# Tuning a minibinder against DNA topoisomerase 6 subunit A

The target, bacterial DNA topoisomerase 6 subunit A (possibly a single domain of it): MGGVPTRATRRFIRLLSDKQNLPVYCFVDCDPYGFTNIYRTLKVGSGNAAHINRFLCVPRTRFLGVTPQDITDFGLQDATHPLSATDIKRAQDALRNDPFIMANPQWIAAIKQLLQMGVRAEQQALAKWGLNYVIDDYLPKKLANTNGFLP

The starting binder, 73 residues long: MSAIVWEDPDGRPYAARRDRDGRIRIRRLTPEDSADPALAAARRIREILRRYLGRPEPRAIFIPNFDRLLRAQ

Folding the sequences together gives this model.
Amino acid sequence: MGGVPTRATRRFIRLLSDKQNLPVYCFVDCDPYGFTNIYRTLKVGSGNAAHINRFLCVPRTRFLGVTPQDITDFGLQDATHPLSATDIKRAQDALRNDPFIMANPQWIAAIKQLLQMGVRAEQQALAKWGLNYVIDDYLPKKLANTNGFLP
Amino acid sequence: MSAIVWEDPDGRPYAARRDRDGRIRIRRLTPEDSADPALAAARRIREILRRYLGRPEPRAIFIPNFDRLLRAQ
């Protein structure tokens, strides 16, 4: 699976974001791993080392996609997979025990929506109509309306 | 392989990728990059960042699993 940002990657993105005054939009799979292990680590750092990691997070990060709502809005239902037992446990643990998730009603709602749908979607599900769909249709539509991004 | 795509304050397009050896390699994007599918995709993503709603703002897109996205095609 992979994709969890390393300390070096987080430091680079933080420096880029700070020095060039850039918001950072994160594009990952729509699944509990993408939400908690990839995005959360980028946004606020790894859990047990939060005090050490505060300079290794990127606070100006927002979650562009893939969101649970994207599954509906972009018709991805045919390209999803059922949540595994590990996925479900990870999502439930985030709702119960993750301070970042628990402090963000939009994240709580998104994870509950994913659990209710019972599926996950990889970002390449959008590429079932080709990589051109991701680049020419999905990304422009998401970037045109950032209100749908998760904090 | 992860990638991040952005533009500098002067509007010059860049991408950075973390490859398998863990190094972060920064590249200014050019039209000639079409021969490398990863750079060509990054350039197109950057052009979308620039175009959009008549008032584009600089911003960065980070794609942690960029290689998997490229392979889907």
């Amino acid at each position: 699976m992979g994709g969890v940002p390393t300390r070096a990657t987080r430091r680079f993105i933080r420096l880029l974001s700070d020095k060039q005054n850039l918001p950072v939009y994160c594009f990952v799979d729509c699944d509990p791993y993408g939400f908690t292990n990839i995005y959360r680590t980028l946004k606020v750092g790894s859990g047990n080392a939060a005090h050490i990691n505060r300079f290794l997070c990127v606070p100006r990060t927002r979650f562009l996609g893939v969101t649970p709502q994207d599954i509906t809005d972009f018709g991805l239902q045919d390209a999803t997979h059922p949540l595994s037992a590990t996925d479900i446990k990870r999502a439930q643990d985030a709702l119960r025990n993750d301070p970042f998730i628990m402090a963000n009603p939009q994240w709580i709602a998104a994870i509950k929506q994913l659990l209710q749908m019972g599926v996950r979607a990889e970002q390449q599900a959008l590429a079932k109509w080709g990589l051109n769909y991701v680049i020419d249709d999905y990304l422009p539509k998401k970037l045109a309306n950032t209100n749908g991004f998760l904090p | 392989m992860s990638a991040i795509v952005w533009e500098d304050p002067d509007g010059r397009p860049y991408a950075a990728r973390r490859d398998r050896d863990g190094r972060i390699r920064i590249r200014r994007l050019t039209p000639e990059d079409s021969a490398d599918p990863a750079l060509a995709a990054a350039r197109r993503i950057r052009e979308i960042l620039r175009r959009y709603l008549g008032r584009p703002e600089p911003r960065a897109i980070f794609i942690p699993n960029f290689d998997r996205l490229l392979r889907a095609q």

The binder's fourth strand pairs with the target strand at Y25 and F27. On one side, the binder's sheet covers a target helix bearing F12, I13 and L16. On the other, its two helices meet the target between Q123 and L143.

All structures and outcomes here are model predictions, with no binding measurements behind them. Each step mutates the baseline, the best binder so far, and is compared with it.

## 1. I24→T + F62→M

Binder I24 rests on target F12, while F62, in the pairing strand, contacts target T9, I13 and L42. Computed binding goes down. T24 loses F12, and M62 keeps the backbone pairing but otherwise touches only I13. Both substitutions probably thin out the nonpolar contact.

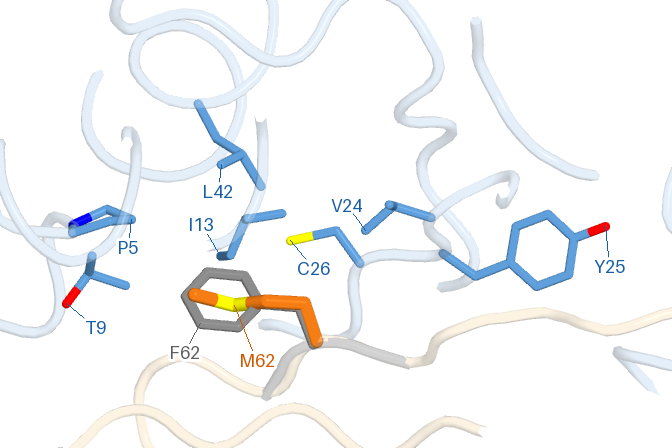
F62→M among target T9, I13 and L42, with the old side chain gray, the new one orange and target residues blue. Throughout, dashed lines are the polar contacts of just the one model drawn; a bond that most other predictions lack is treated as absent in the text.

## 2. D8→L + L53→V

D8, in the binder's first strand, grazes target Q20, and L53, in its first helix, has no stable partner on the target. The variant scores below the baseline. L8 now lies against Q20 and V53 still makes no lasting contact, which leaves the decline unexplained.

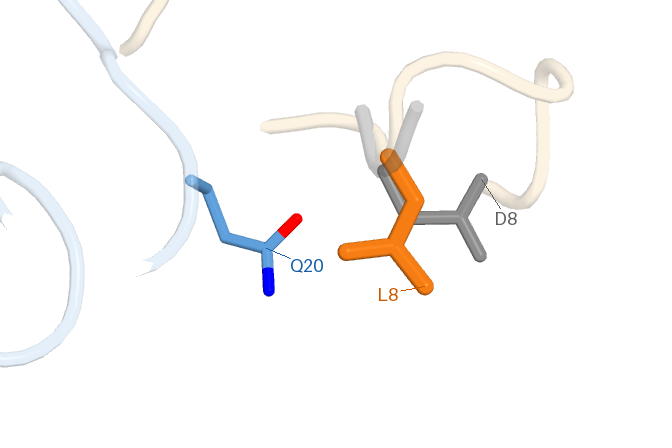
D8→L beside target Q20.

## 3. W6→F + F62→L

W6, in the first strand, spans target F12, L16 and L22, and F62 sits by target I13 and L42. Predicted binding falls sharply, and the model cannot place the binder reliably. Shrinking both aromatic residues may leave too much hydrophobic surface unfilled.

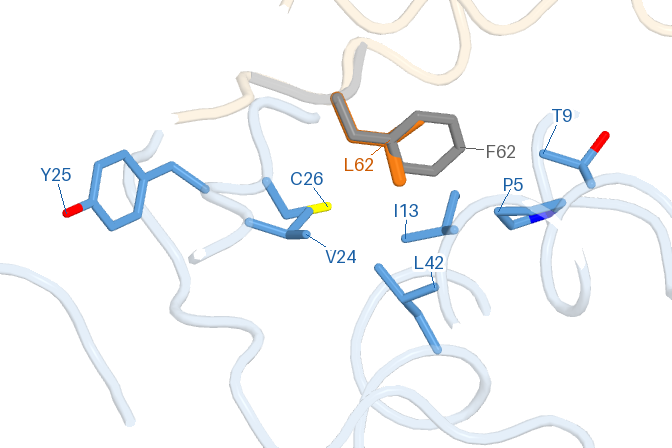
F62→L with target T9, I13, V24 and L42.

## 4. Y52→E + R59→H

Y52, in the first helix, has no consistent target contact. R59, just before the pairing strand, leans on target P23 and Y25. Computed binding goes up, and this pair joins the baseline. E52 reaches target P140 and L143, while H59 keeps both neighbors and adds a hydrogen bond to Y25. Either gain could be responsible.

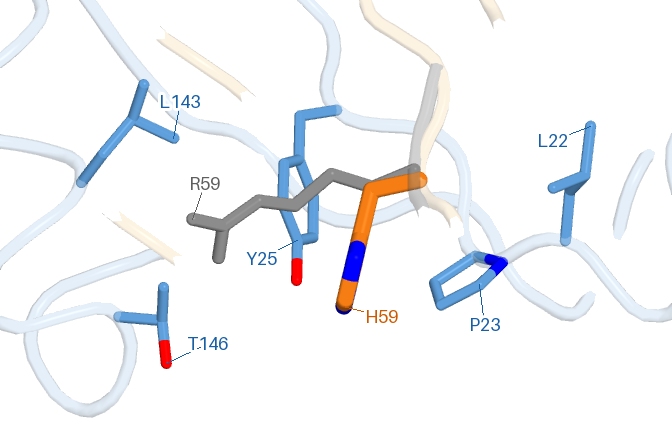
R59→H near target L22, P23 and Y25.

## 5. I45→A + H59→R

I45, in the first helix, touches target I135 and L139, and H59 hydrogen-bonds to target Y25. The result scores far below the baseline, with no dependable binding pose. Since the starting binder docks with R59, suspicion falls mainly on alanine being too short for the hydrophobic patch, though this step does not isolate it.

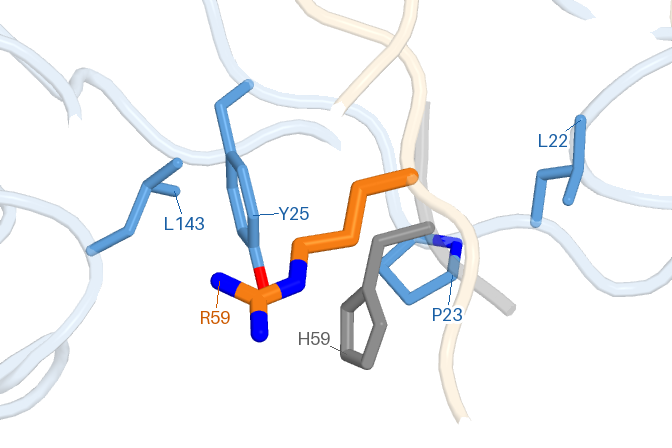
H59→R next to target P23 and Y25.

## 6. A60→S + I63→P

Both positions belong to the pairing strand. A60 makes backbone hydrogen bonds to target P23 and Y25 and touches V24, while I63 lies on target F27. Computed binding drops steeply, leaving the docking uncertain. Proline lacks a backbone NH and may distort the strand, and serine brings a hydroxyl to a nonpolar spot.

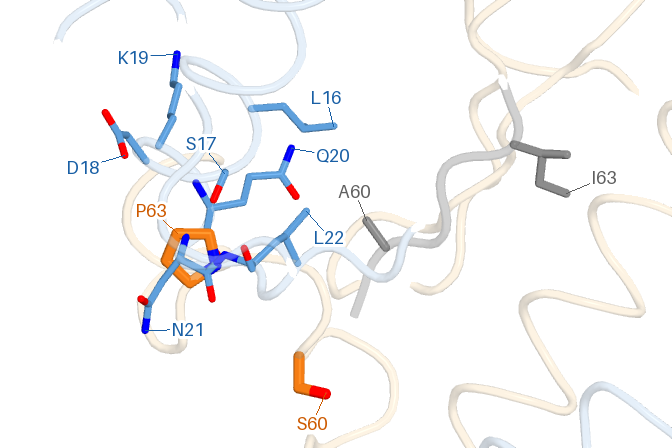
A60→S + I63→P, overlaid on the baseline's pose, with target L16, Q20 and L22.

## 7. H59→V + I63→N

H59 supplies a hydrogen bond to target Y25, and I63 covers target F27. This variant scores far below the baseline. V59 stays against P23 and Y25 but cannot make that bond. N63 still touches F27 and hydrogen-bonds to its backbone and to target Q123. These bonds apparently fail to offset the lost histidine bond and hydrophobic cover.

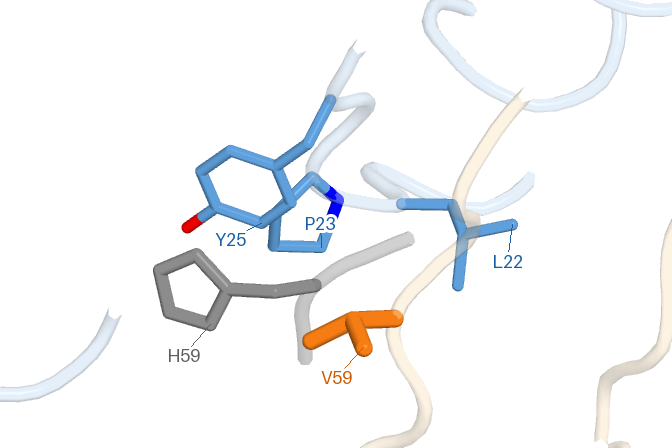
H59→V beside target L22, P23 and Y25.

## 8. P9→T + Q73→E

Loop residue P9 sits against target Q20, and the terminal Q73 brushes target L131. Modelled binding goes down. T9 of the binder forms a backbone hydrogen bond to Q20, and E73 remains marginal. The contacts offer no clear cause, although losing proline might loosen the loop.

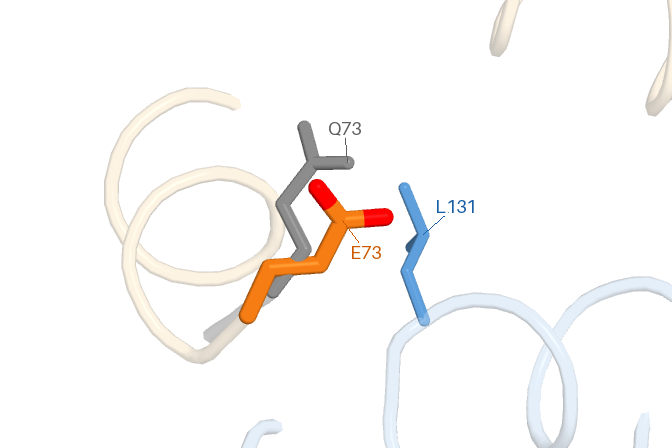
Q73→E near target L131.

## 9. A16→H + L53→F

A16, in the second strand, faces target F12, and L53 now contacts target L143. Computed binding goes down a long way. H16 still meets F12, but F53 hardly reaches L143, and binder R18, I24 and P58 lose target T6, F12 and L22, respectively. The bulkier side chains may push the surfaces out of alignment.

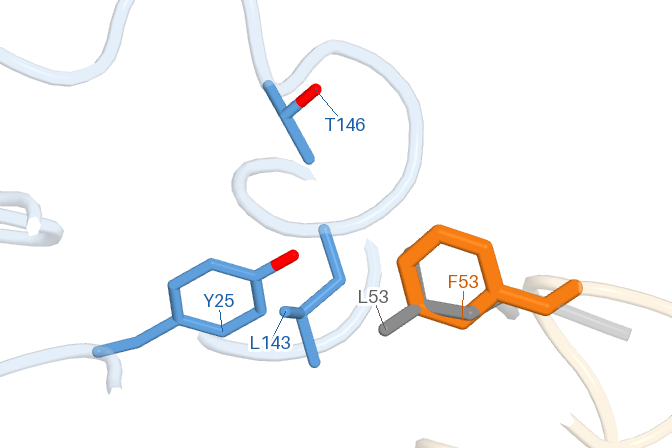
L53→F with target Y25, L143 and T146.

## 10. F62→R + A72→Q

F62 nestles among target P5, T9, I13 and L42, while A72, in the second helix, touches target Q124. The pair scores far below the baseline, and no trustworthy pose emerges. Burying a charge in the largely nonpolar pocket is a likely cost, but glutamine may also contribute.

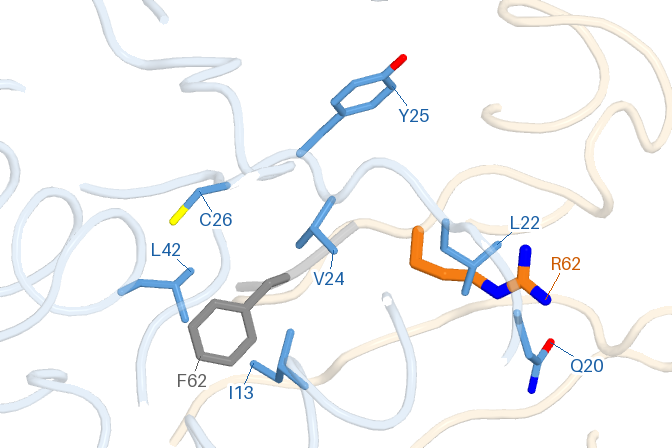
F62→R, superimposed on the baseline's pose, with target I13, V24, C26 and L42.

## 11. W6→Y + F62→I

W6 bridges target F12, L16 and L22, and F62 occupies the neighboring pocket. Predicted binding declines. Y6 holds F12 and L16 but loses L22. I62 keeps the strand pairing, I13 and L42, and trades P5 and T9 for target C26. The smaller residues seem unable to match the original rings' reach.

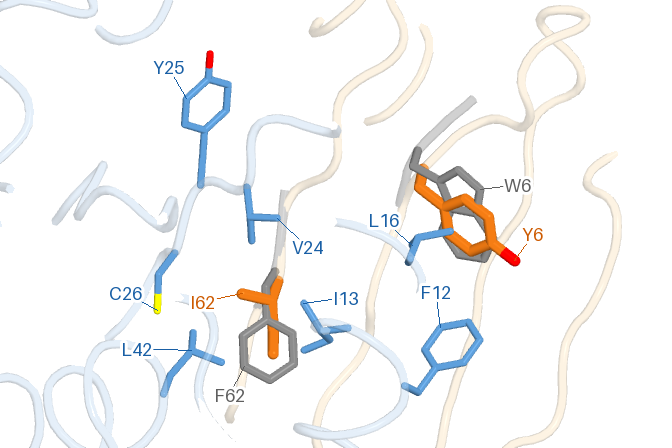
F62→I + W6→Y among target F12, I13, L16, C26 and L42.

## 12. R18→V + L69→Q

R18, in the second strand, contacts target T6, and L69, in the second helix, meets target L131 and V134. The variant lands below the baseline. V18 shifts to target T9, while Q69 leaves its hydrophobic partners for target Q123. A polar amide plausibly suits that nonpolar surface less well.

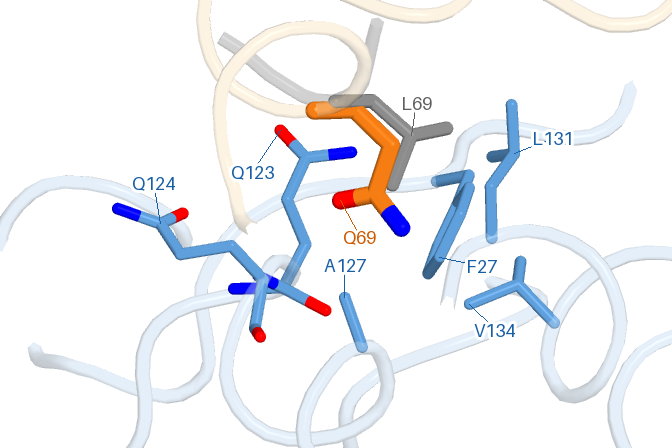
L69→Q with target Q123, L131 and V134.

## 13. R68→K + L69→E

R68 forms a salt bridge with target D29 and a hydrogen bond with target Q124, beside L69's hydrophobic contacts. Computed binding falls heavily. K68 retains only the salt bridge. E69 touches target Q123 and sits close to the negatively charged D29, so repulsion probably compounds the lost packing.

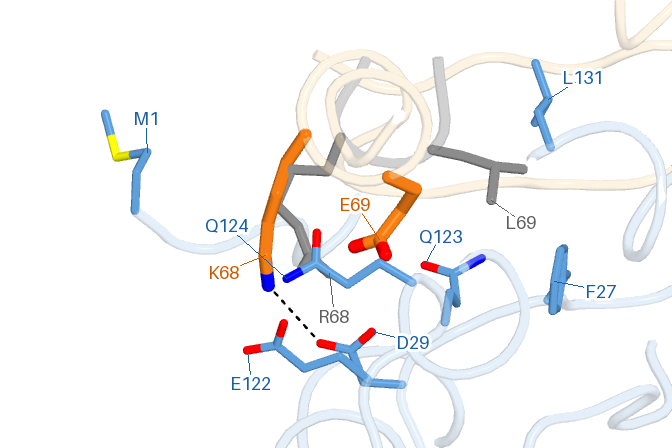
L69→E + R68→K near target D29, Q123, Q124 and L131.

## 14. E7→D + I48→V

E7, in the first strand, skims target Q20 and L22. I48, in the first helix, contacts target I135 and P140. The variant scores above the baseline and replaces it. D7 stays peripheral, whereas V48 adds target L139 and binder L53 gains target Y25. Valine may let the helix settle more snugly, though its effect is not separated from that of D7.

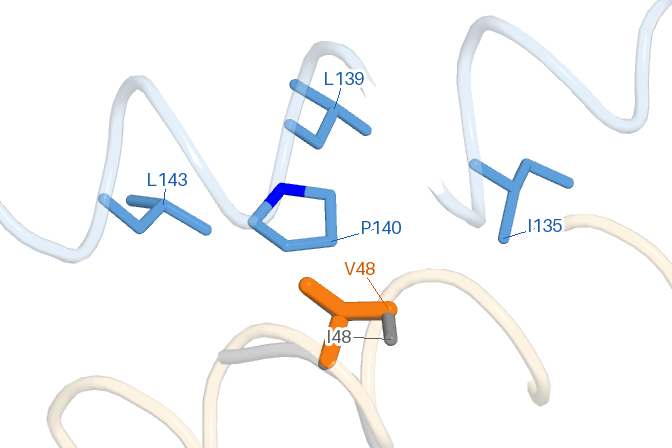
I48→V against target I135, L139 and P140.

## 15. I4→Y + R44→K

I4, in the first strand, touches target I13. R44, in the first helix, lies along target I135, hydrogen-bonds to N132 and forms a salt bridge with D136. Computed binding goes down sharply. Y4 spreads over target T9, F12 and I13, but K44 keeps only I135. Lysine's inability to replace arginine's polar network may matter, as may crowding by tyrosine.

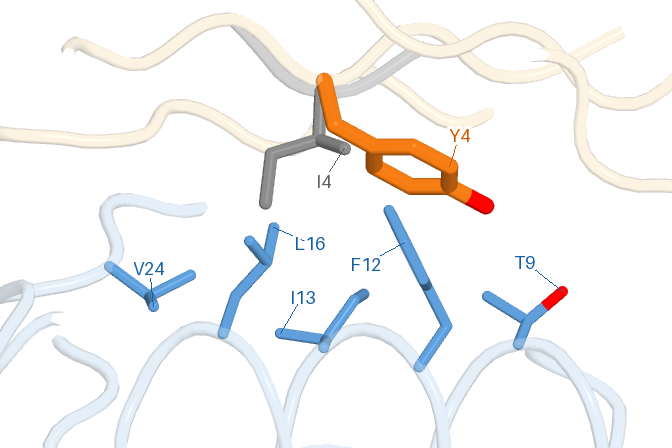
I4→Y with target T9, F12 and I13.

## 16. D8→E + F62→Q

D8 lies at the fringe by target Q20, and F62 fills the pocket at target I13 and L42. This combination scores far below the baseline, without a reliable docked structure. Because D8→E is conservative and peripheral, the polar glutamine in the pocket is the likelier cause.

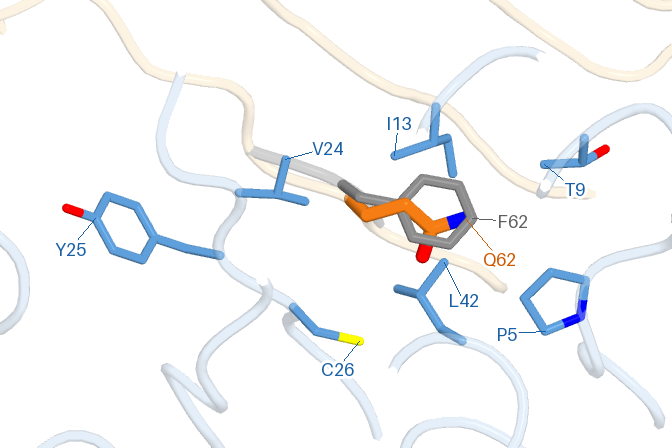
F62→Q amid target P5, T9, I13 and L42.

## 17. A41→L + A72→L

A41, in the first helix, only just reaches target L131 and I135, and A72 touches target Q124. Computed binding rises, and both mutations are kept. L41 sits firmly against L131 and I135, and L72 moves onto target A127. Binder L69 loses target L131 and V134, but the added hydrophobic bulk apparently outweighs that.

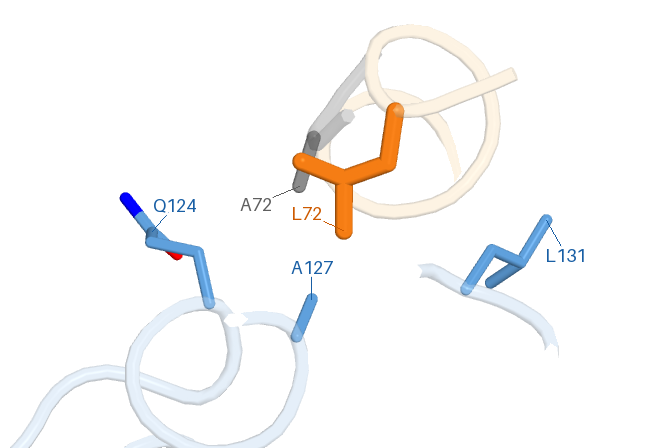
A72→L beside target Q124, A127 and L131.

## What this target wants from a binder

The best design carries E7→D + A41→L + I48→V + Y52→E + R59→H + A72→L. It scores far above the start, and its predicted interface is confident.

Final sequence: MSAIVWDDPDGRPYAARRDRDGRIRIRRLTPEDSADPALALARRIREVLRRELGRPEPHAIFIPNFDRLLRLQ

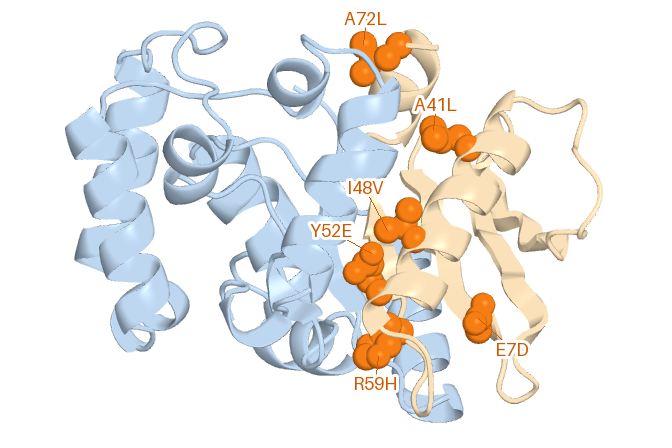
The final complex, with the target pale blue, the binder pale orange and the side chains that differ from the start as orange spheres.

Mutations came in pairs, so preferences at single positions are inferences. The predictions favor an intact pairing strand, with A60 and F62 hydrogen-bonded to the target backbone and a hydrophobic I63 over target F27. Phenylalanine suits position 62, where every variant with a replacement scores lower. Nearby, they favor the large ring of W6 across target F12, L16 and L22, with small A16 and nonpolar I24 against F12.

Along the target surface from A127 to L143, the predictions favor aliphatic side chains matched to the space: binder L41, I45, V48, L53 and L72. The favored polar contacts are binder R44 with target N132 and D136, R68 with target D29, and H59 with target Y25.

The predictions argue against polar or charged residues at position 62, proline in the pairing strand, an acid near target D29, alanine at 45 and lysine in place of R44 or R68. New contacts alone do not ensure better computed binding, especially when established ones are lost.